The target was the ATP-binding protein of an ABC transporter from Actinomycetes, or possibly one domain of it. The binding site spanned several helices, strands and loops, with exposed hydrophobic side chains lying among arginines and a few acidic residues.

Target sequence: MSRSNAGAAVWLESVSKSYPGKPPVQALREVSQAFRVGTFTAIMGPSGSGKSTLLQCAAGLDRPQRGRVWLGDTDLTRLSEQKRTILRRQRIGFVFQQFNLMSALTVTQNVELPLRLNGTAIDDRLIDAALRQVGLAEFAHRRPAELSGGQQQRVAVARAVVTQPEVMFADEPTGALDLRSGREVLEIFRATVDESGQTIIMVTHDPQVASHADAVLFLADGRIVRTLPASPAEAIAAELTRITGPAVR

The starting design, a 93-residue minibinder: MSKEIKKLLEKVIKLLKDINSEKVKKFRKKLEEFKKLDDEEFEEKKGEYMYKLIEAAEEVIMEFFFSGDDIDKETKNKVREAYEAFQRFLYKL

In silico complex, binder last:
Amino acid sequence: MSRSNAGAAVWLESVSKSYPGKPPVQALREVSQAFRVGTFTAIMGPSGSGKSTLLQCAAGLDRPQRGRVWLGDTDLTRLSEQKRTILRRQRIGFVFQQFNLMSALTVTQNVELPLRLNGTAIDDRLIDAALRQVGLAEFAHRRPAELSGGQQQRVAVARAVVTQPEVMFADEPTGALDLRSGREVLEIFRATVDESGQTIIMVTHDPQVASHADAVLFLADGRIVRTLPASPAEAIAAELTRITGPAVR
Amino acid sequence: MSKEIKKLLEKVIKLLKDINSEKVKKFRKKLEEFKKLDDEEFEEKKGEYMYKLIEAAEEVIMEFFFSGDDIDKETKNKVREAYEAFQRFLYKL
């Protein structure tokens, strides 16, 4: 593979991953994809298409059996598990659908947790900026039980960005939220990309959610089968129907 | 329980083994109880244990990273590594 990955925050080079079973599940089949710095990419596909596996391999949470995964110029696939853990802590942000906040911690404490885990001095200005970025500065002393689900997810976004990661991964980040709360979270994602140059890679089932991205990748049977640029939800939905429908001759 | 989940669980337990803290001992005890579940018990009880494990993990994090207590760096590193493995365990569970 040439060095045509210049400007990529994350790059997958012929990545394959299978899981044991009868028959074995081939989750990814020689997937190659570059994710450009400062872009927001959505990954879609039917259940079982490999979306979560692709995200986990790209984030260094899982090791592919073949191929390489790069974060910038660092080959994650050649790192020890210990070095991958350190890299994830320092250079990657993550937003999950569930178990996003520690209930015993205040909003501020949740946001500063990654910094405390890194052993760096707490910069109150950085915490305040992250909370303002997600519109929750006045909730700093509250605990998660005092917040709506949408507000809790916005705290999780602030926590993910406070370390100024090179890439933020999101796995169904609005899947547990009502429509309005989900839209607010996605607008924050959009703003972090547009205003701060953040790179975001998100998995979603929902064309409305994917419509916020700069590009939409479609997975089927462990392969990227289609890429759309920024598109309205109805165009994304139509393409999803086309790739999951019966074959046409 | 998958091999991958079991491997992560064993890693968390191993990292916490010799830490002299009542909250760490409580967390490790609950992890050991969860590890001993057979496949039927696992499917039946995993939701209940998940909340109990999260609560115990939070107490450990509060003690080691928010309390202001003077705790040696090597012990903090073990707790940090255990917590990161625990987060991966929860994600895959």
């Amino acid at each position: 593979m040439s060095r045509s990955n210049a400007g990529a925050a994350v790059w997958l080079e012929s990545v394959s991953k299978s899981y044991p079973g009868k028959p074995p599940v081939q989750a990814l089949r020689e997937v190659s994809q570059a994710f450009r710095v400062g872009t927001f990419t959505a990954i879609m596909g039917p259940s079982g298409s490999g979306k979560s596996t692709l995200l986990q391999c790209a984030a260094g949470l899982d090791r592919p059996q073949r191929g390489r995964v790069w974060l910038g110029d660092t080959d994650l696939t050649r790192l020890s598990e210990q070095k991958r853990t350190i890299l994830r802590r320092q250079r990657i942000g993550f937003v999950f659908q569930q178990f996003n906040l520690m209930s015993a911690l205040t909003v501020t404490q949740n946001v500063e947790l990654p910094l405390r885990l890194n052993g760096t001095a707490i910069d109150d200005r950085l915490i305040d900026a992250a909370l303002r970025q997600v519109g929750l500065a006045e909730f700093a002393h509250r605990r998660p039980a005092e917040l709506s689900g949408g507000q809790q997810q916005r705290v999780a976004v602030a926590r993910a960005v406070v370390t100024q990661p090179e890439v933020m991964f999101a796995d169904e980040p609005t899947g547990a939220l009502d429509l309005r709360s989900g839209r607010e979270v996605l607008e924050i994602f959009r703003a972090t990309v547009d205003e701060s140059g953040q790179t975001i890679i998100m998995v979603t089932h929902d064309p409305q959610v994917a419509s916020h991205a700069d590009a939409v990748l479609f997975l089927a049977d462990g392969r990227i089968v289609r890429t759309l640029p920024a598109s309205p939800a109805e165009a994304i939905a139509a393409e999803l129907t086309r790739i999951t429908g019966p074959a046409v001759r | 329980m998958s091999k991958e989940i079991k491997k992560l669980l064993e890693k968390v337990i191993k990292l916490l083994k010799d830490i002299n803290s009542e909250k760490v001992k409580k967390f490790r005890k609950k992890l050991e109880e969860f590890k001993k579940l057979d496949d039927e018990e696992f499917e039946e009880k995993k939701g209940e244990y998940m909340y109990k494990l999260i609560e115990a993990a939070e107490e450990v994090i509060m003690e080691f990273f928010f309390s202001g207590d003077d705790i040696d760096k090597e012990t903090k590193n073990k707790v940090r590594e255990a917590y990161e493995a625990f987060q991966r365990f929860l994600y895959k569970l």

All structures and outcomes here were predicted computationally, and none has been tested experimentally.

In the starting model, the binder met the target mainly through its third and fourth helices. Helix 3 lay along the target loop from F99 to L105 and reached target L113, R116 and L117. Helix 4 ran from target R89 and L117 across to L61, F96 and D171. Each mutation was made on the best design so far, called the reference, and compared with it.

## Design 1: M50I

M50I left predicted affinity about where it was. In binder helix 3, the methionine rested against target F99, and isoleucine did the same. Either hydrophobic side chain seemed adequate there, and the starting design remained the reference.

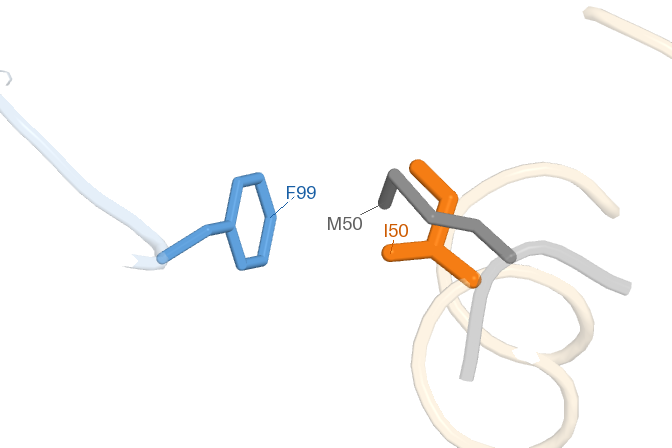
M50I beside target F99, with the old side chain in gray, the new one in orange and the target in blue. Throughout, dashed lines are the polar contacts of just the one model drawn; the text follows the consensus of the predictions, so the two can differ.

## Design 2: E81D

With E81D, predicted affinity rose sharply. Binder E81, in helix 4, had made no lasting contact with the target, whereas the aspartate formed a salt bridge with target R89. The charge was unchanged, so the shorter side chain probably held its carboxylate in a better place, with less flexibility to lose on binding.

Nearby, binder R80 lost its hydrogen bond to the backbone of target L117, and binder E84 stopped leaning on R89 while keeping its salt bridge. E81D was carried forward in the new reference.

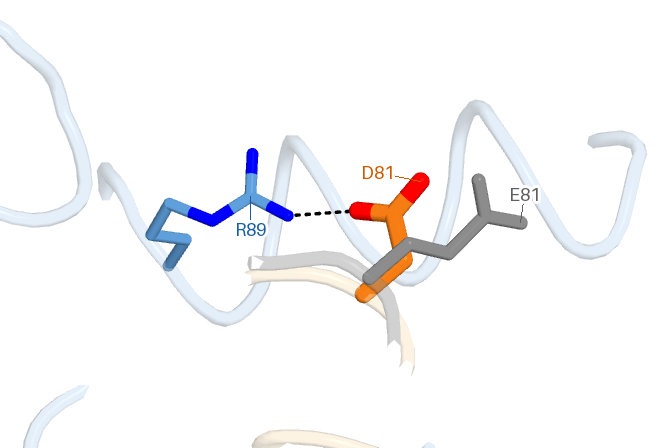
E81D on the binder, shown with target R89.

## Design 3: K35A

K35A ranked about level with the reference. The position lay in binder helix 2, where neither lysine nor alanine engaged the target, which likely explains the indifference. The mutation was not kept.

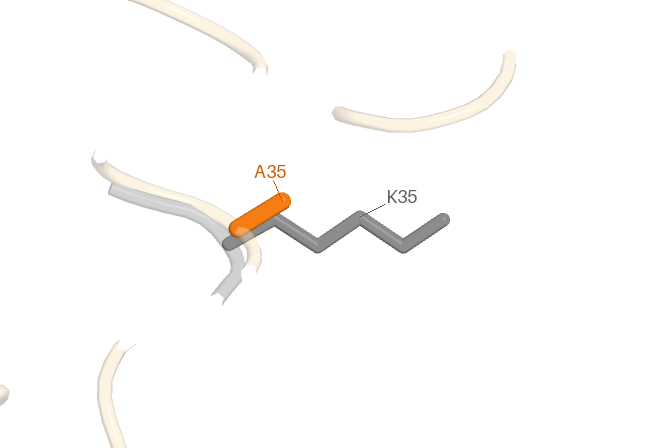
K35A, with no target residue near enough to be shown.

## Design 4: R88K

R88K ranked far worse and was dropped. Binder R88, in helix 4, had lain against target L61, hydrogen-bonded to its backbone and formed a salt bridge with target E81, although it also sat near the positive charge of the target's own R88.

With lysine, the binder could not be placed reliably, so there were no new contacts to compare. Lysine may have retained the repulsion without reproducing the interactions of arginine's broad guanidinium group, but that is a guess.

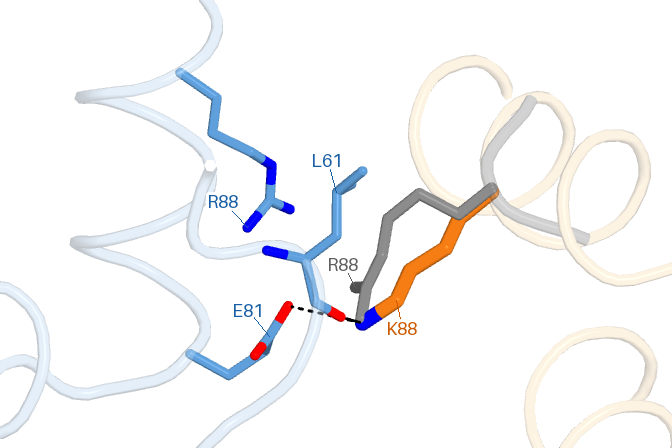
R88K on the binder, with target L61, E81 and R88.

## Design 5: R88I

R88I was predicted to bind more tightly. Isoleucine kept the contact with target L61, gave up the hydrogen bond and salt bridge, and removed the positive charge near target R88. Binder K92 also moved its hydrogen bond from target Q56 to the L61 backbone.

Arginine's polar contacts were evidently dispensable. Taken with the lysine result, this suggested that the position suited a neutral, hydrophobic partner for L61. The reference became E81D+R88I.

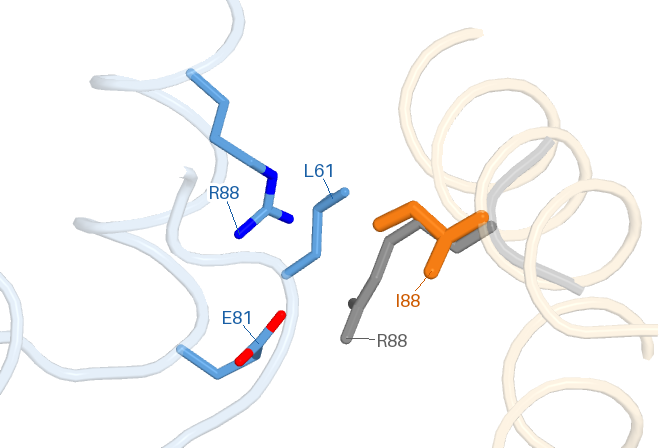
R88I on the binder, with target L61, E81 and R88.

## Design 6: Y91I

Predicted affinity fell with Y91I. Near the end of binder helix 4, the tyrosine had nestled among target Q56, L61, F94, F96 and D171, and hydrogen-bonded to D171. Isoleucine reached only L61 and F96. Hydrophobicity alone apparently could not replace a long aromatic side chain with a polar tip, and Y91 stayed.

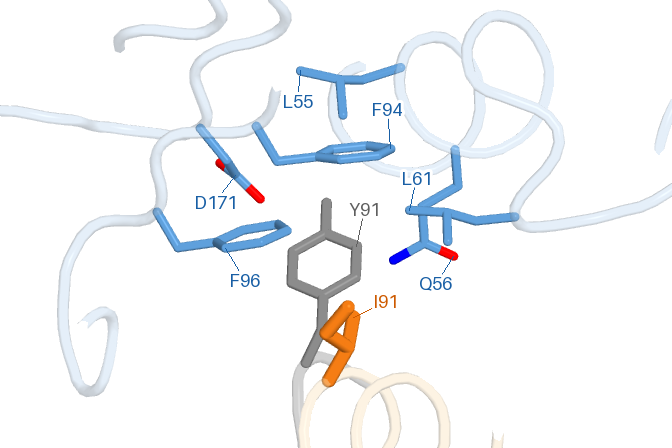
Y91I among target L55, Q56, L61, F94, F96 and D171.

## Design 7: E4K

E4K was expected to make little difference to affinity. Binder E4, in helix 1, had sat near the like charge of target D62. Lysine turned that into a salt bridge but came close to target K17, so one repulsion may simply have replaced another. The reference was unchanged.

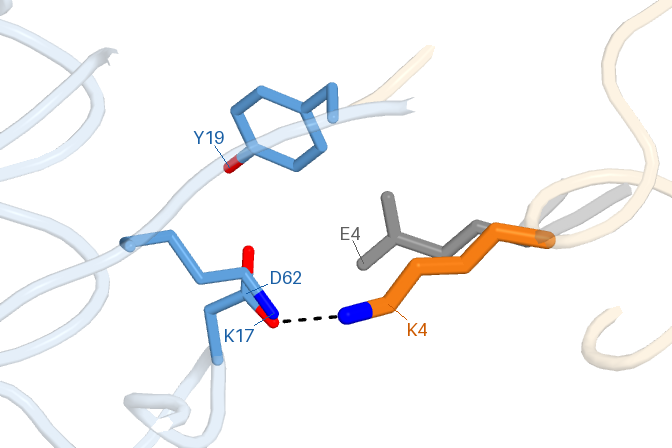
E4K with target K17, Y19 and D62.

## Design 8: F65E

F65E was expected to reduce affinity. In binder helix 3, the phenylalanine had covered target R116 and L117, while its backbone hydrogen-bonded to R116. Glutamate preserved the R116 interactions but lost L117, and it formed no salt bridge despite the neighbouring arginine.

Binder R80 and F66 also adjusted their contacts, but the simplest reading was that L117 needed a nonpolar surface against it. F65 was retained.

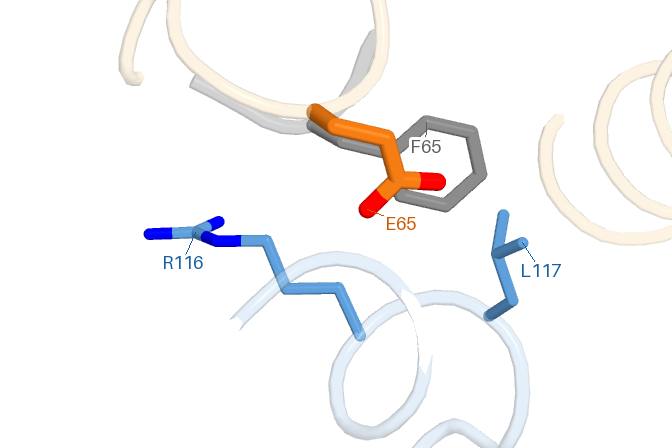
F65E next to target R116 and L117.

## Design 9: F65Y

With F65Y, predicted affinity held roughly steady. Tyrosine maintained contact with both target R116 and L117, along with the backbone hydrogen bond, supporting the idea that the aromatic ring was what mattered.

Further along the helix, binder M50 and I54 came away from target F99, and binder E58 lost its hydrogen bond to the backbone of target A104, at no evident net cost. The mutation was not adopted.

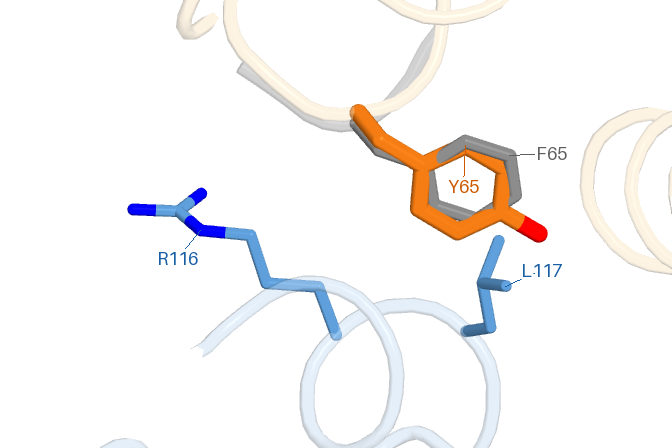
F65Y next to target R116 and L117.

## Design 10: K11E

K11E ranked much the same as the reference and was set aside. Binder K11, in helix 1, had formed a salt bridge with target E81, while the glutamate found no steady partner. That ion pair apparently contributed little, as is common when water competes for the charges.

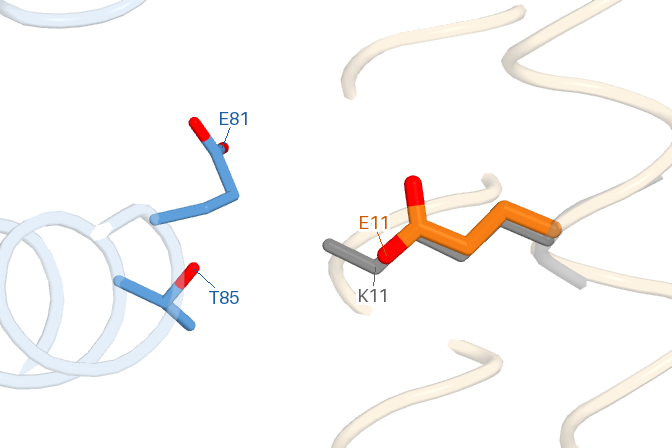
K11E with target E81 and T85.

## Design 11: D81M

D81M was predicted to bind more weakly. The salt bridge from binder D81 to target R89 disappeared, and methionine made no stable contact in its place. Binder R80 regained its hydrogen bond to target L117 and binder E84 touched target T85, while the contacts with target F99 were lost.

Of the three residues tried here, only aspartate paired with R89, and it ranked best. That pointed again to the salt bridge as the source of the earlier gain, and D81 was kept.

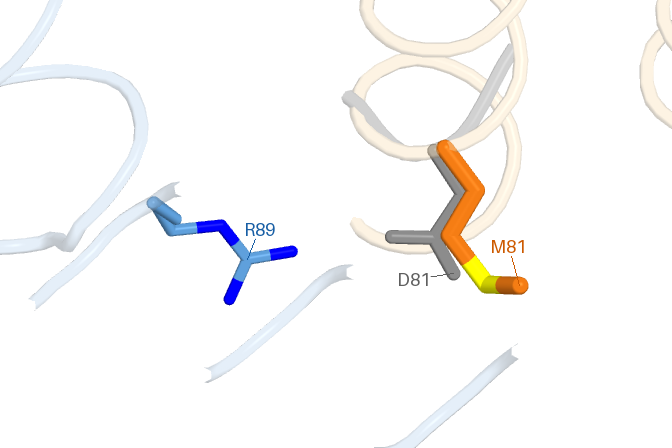
D81M on the binder, shown with target R89.

## Design 12: Y83M

Y83M caused a steep fall in predicted affinity. From binder helix 4, the tyrosine had bridged a hydrophobic patch made of target M102, L113 and L117. Methionine held none of these contacts. Binder F65 also stopped resting on target R116, and binder Y91 lost target F94.

The broad, rigid ring probably both filled the patch and steadied the surrounding interface, which a thin, flexible chain could not do. The reference kept Y83.

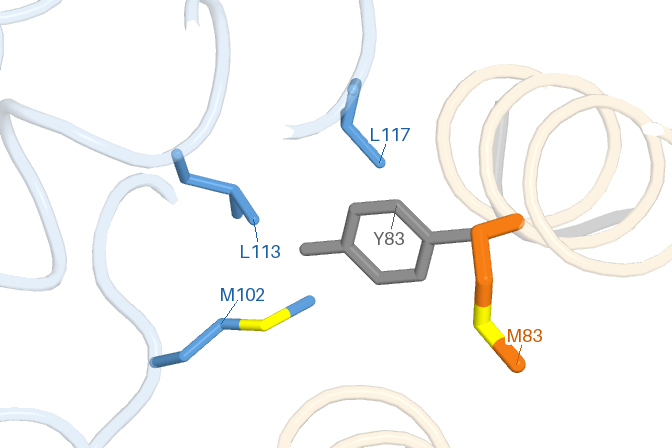
Y83M with target M102, L113 and L117.

## Design 13: Y91M

Y91M was expected to hurt binding and was not kept. Like isoleucine, methionine touched target L61 and F96 but lost Q56, F94 and D171, including the hydrogen bond. Binder E58 also lost its bond to the backbone of target A104.

Two differently shaped aliphatic residues had now fallen short in the same way, although neither separated the value of tyrosine's ring from that of its hydroxyl.

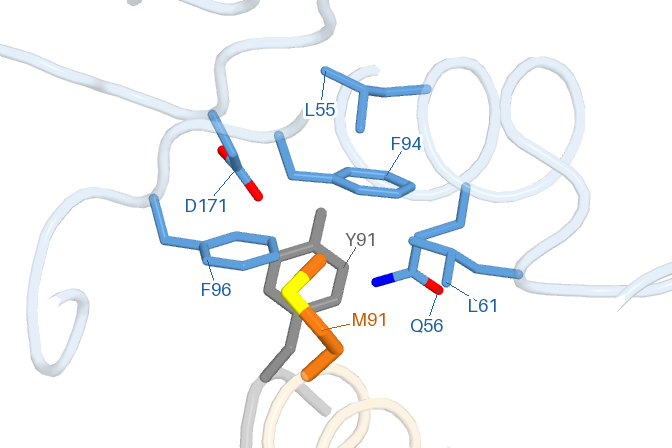
Y91M among target L55, Q56, L61, F94, F96 and D171.

## Design 14: Y91K

Y91K was predicted to bind far more weakly. The lysine did not pair with target D171. Instead, the binder took up a different pose, in which residue 91 had left all of tyrosine's partners and lay against target S103. Placing a charge among target L61, F94 and F96 was plausibly too costly, and the mutation was discarded.

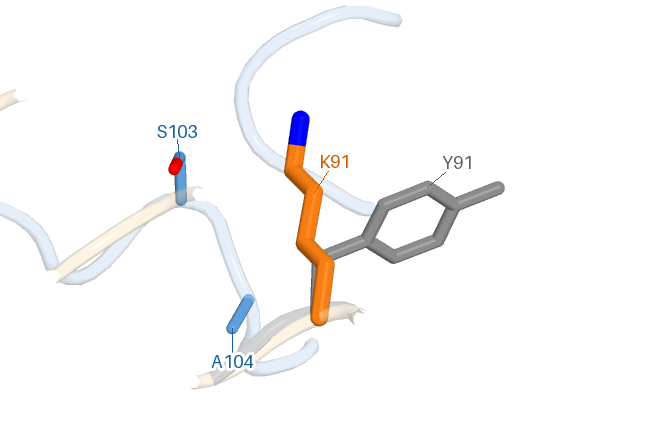
Y91K with target S103 and A104, the old binder superimposed on the new pose.

## Design 15: E58S

E58S was expected to enhance affinity. In binder helix 3, the glutamate had touched target M102 and hydrogen-bonded to S103 and to the backbones of S103 and A104. Serine gave up the S103 backbone bond, kept the others, and fitted closely against M102, S103 and A104.

Neighbouring contacts changed too. Binder M50 moved from target F99 to Q98, binder I54 left F99, binder I61 traded target M102 for L113, and binder F66 gained target E112. A small, uncharged side chain may have let the helix settle more snugly while still satisfying the loop's polar groups. The reference became E58S+E81D+R88I.

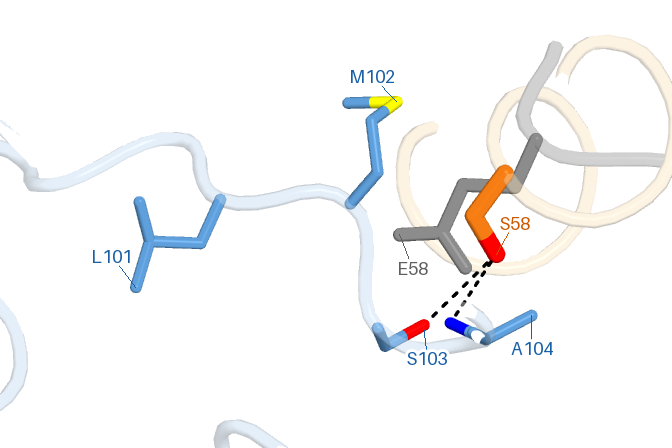
E58S alongside target L101, M102, S103 and A104.

## Design 16: Y91N

Y91N ranked far worse than the reference and was rejected. The binder shifted, and the asparagine hydrogen-bonded to target S103 and touched A104, away from tyrosine's pocket. Binder M50, S58 and R80 lost contacts, while binder I54 picked up target M102.

Both polar replacements at position 91 had thus disturbed the pose and cost more than the hydrophobic ones, suggesting that nonpolar contact here helped anchor the binder.

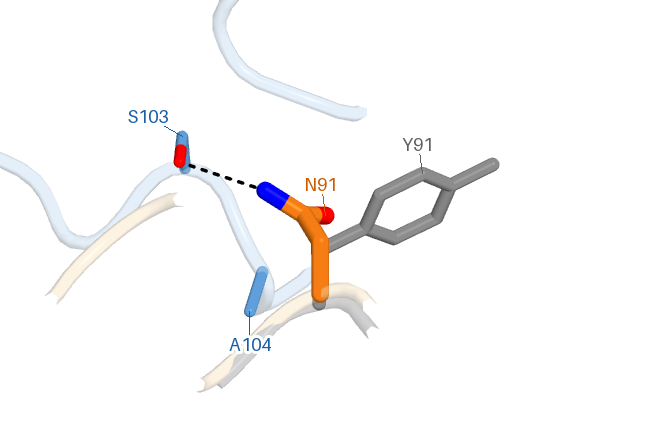
Y91N with target S103 and A104, the old binder overlaid on the new pose.

## The final design and what the target favored

The best design was E58S+E81D+R88I, which ranked far better than the start and had a confidently predicted interface.

Final sequence: MSKEIKKLLEKVIKLLKDINSEKVKKFRKKLEEFKKLDDEEFEEKKGEYMYKLIEAASEVIMEFFFSGDDIDKETKNKVRDAYEAFQIFLYKL

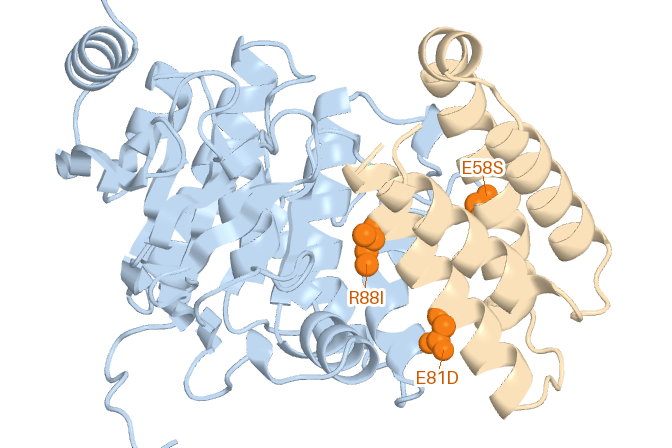
The final complex, with the target in pale blue, the binder in pale orange and the side chains changed from the start as orange spheres.

The predictions favored an interface built on aromatic binder residues: Y83 over target M102, L113 and L117, Y91 reaching past target L61, F94 and F96 to D171, and phenylalanine or tyrosine at position 65 beside target R116 and L117. Around these, they preferred compact side chains matched to the local surface. These were aspartate at binder position 81 to pair with target R89, isoleucine at 88 against target L61, and serine at 58 against the target's M102 to A104 loop. Binder F66 also made broad contact, but its importance was never tested.

The predictions argued against replacing the aromatic residues with aliphatic or polar ones, above all methionine at 83 and lysine or asparagine at 91. They also disfavored lysine at binder position 88 and the loss of aspartate at 81. Charge reversals at binder positions 4 and 11, like K35A and M50I, were expected to make little difference.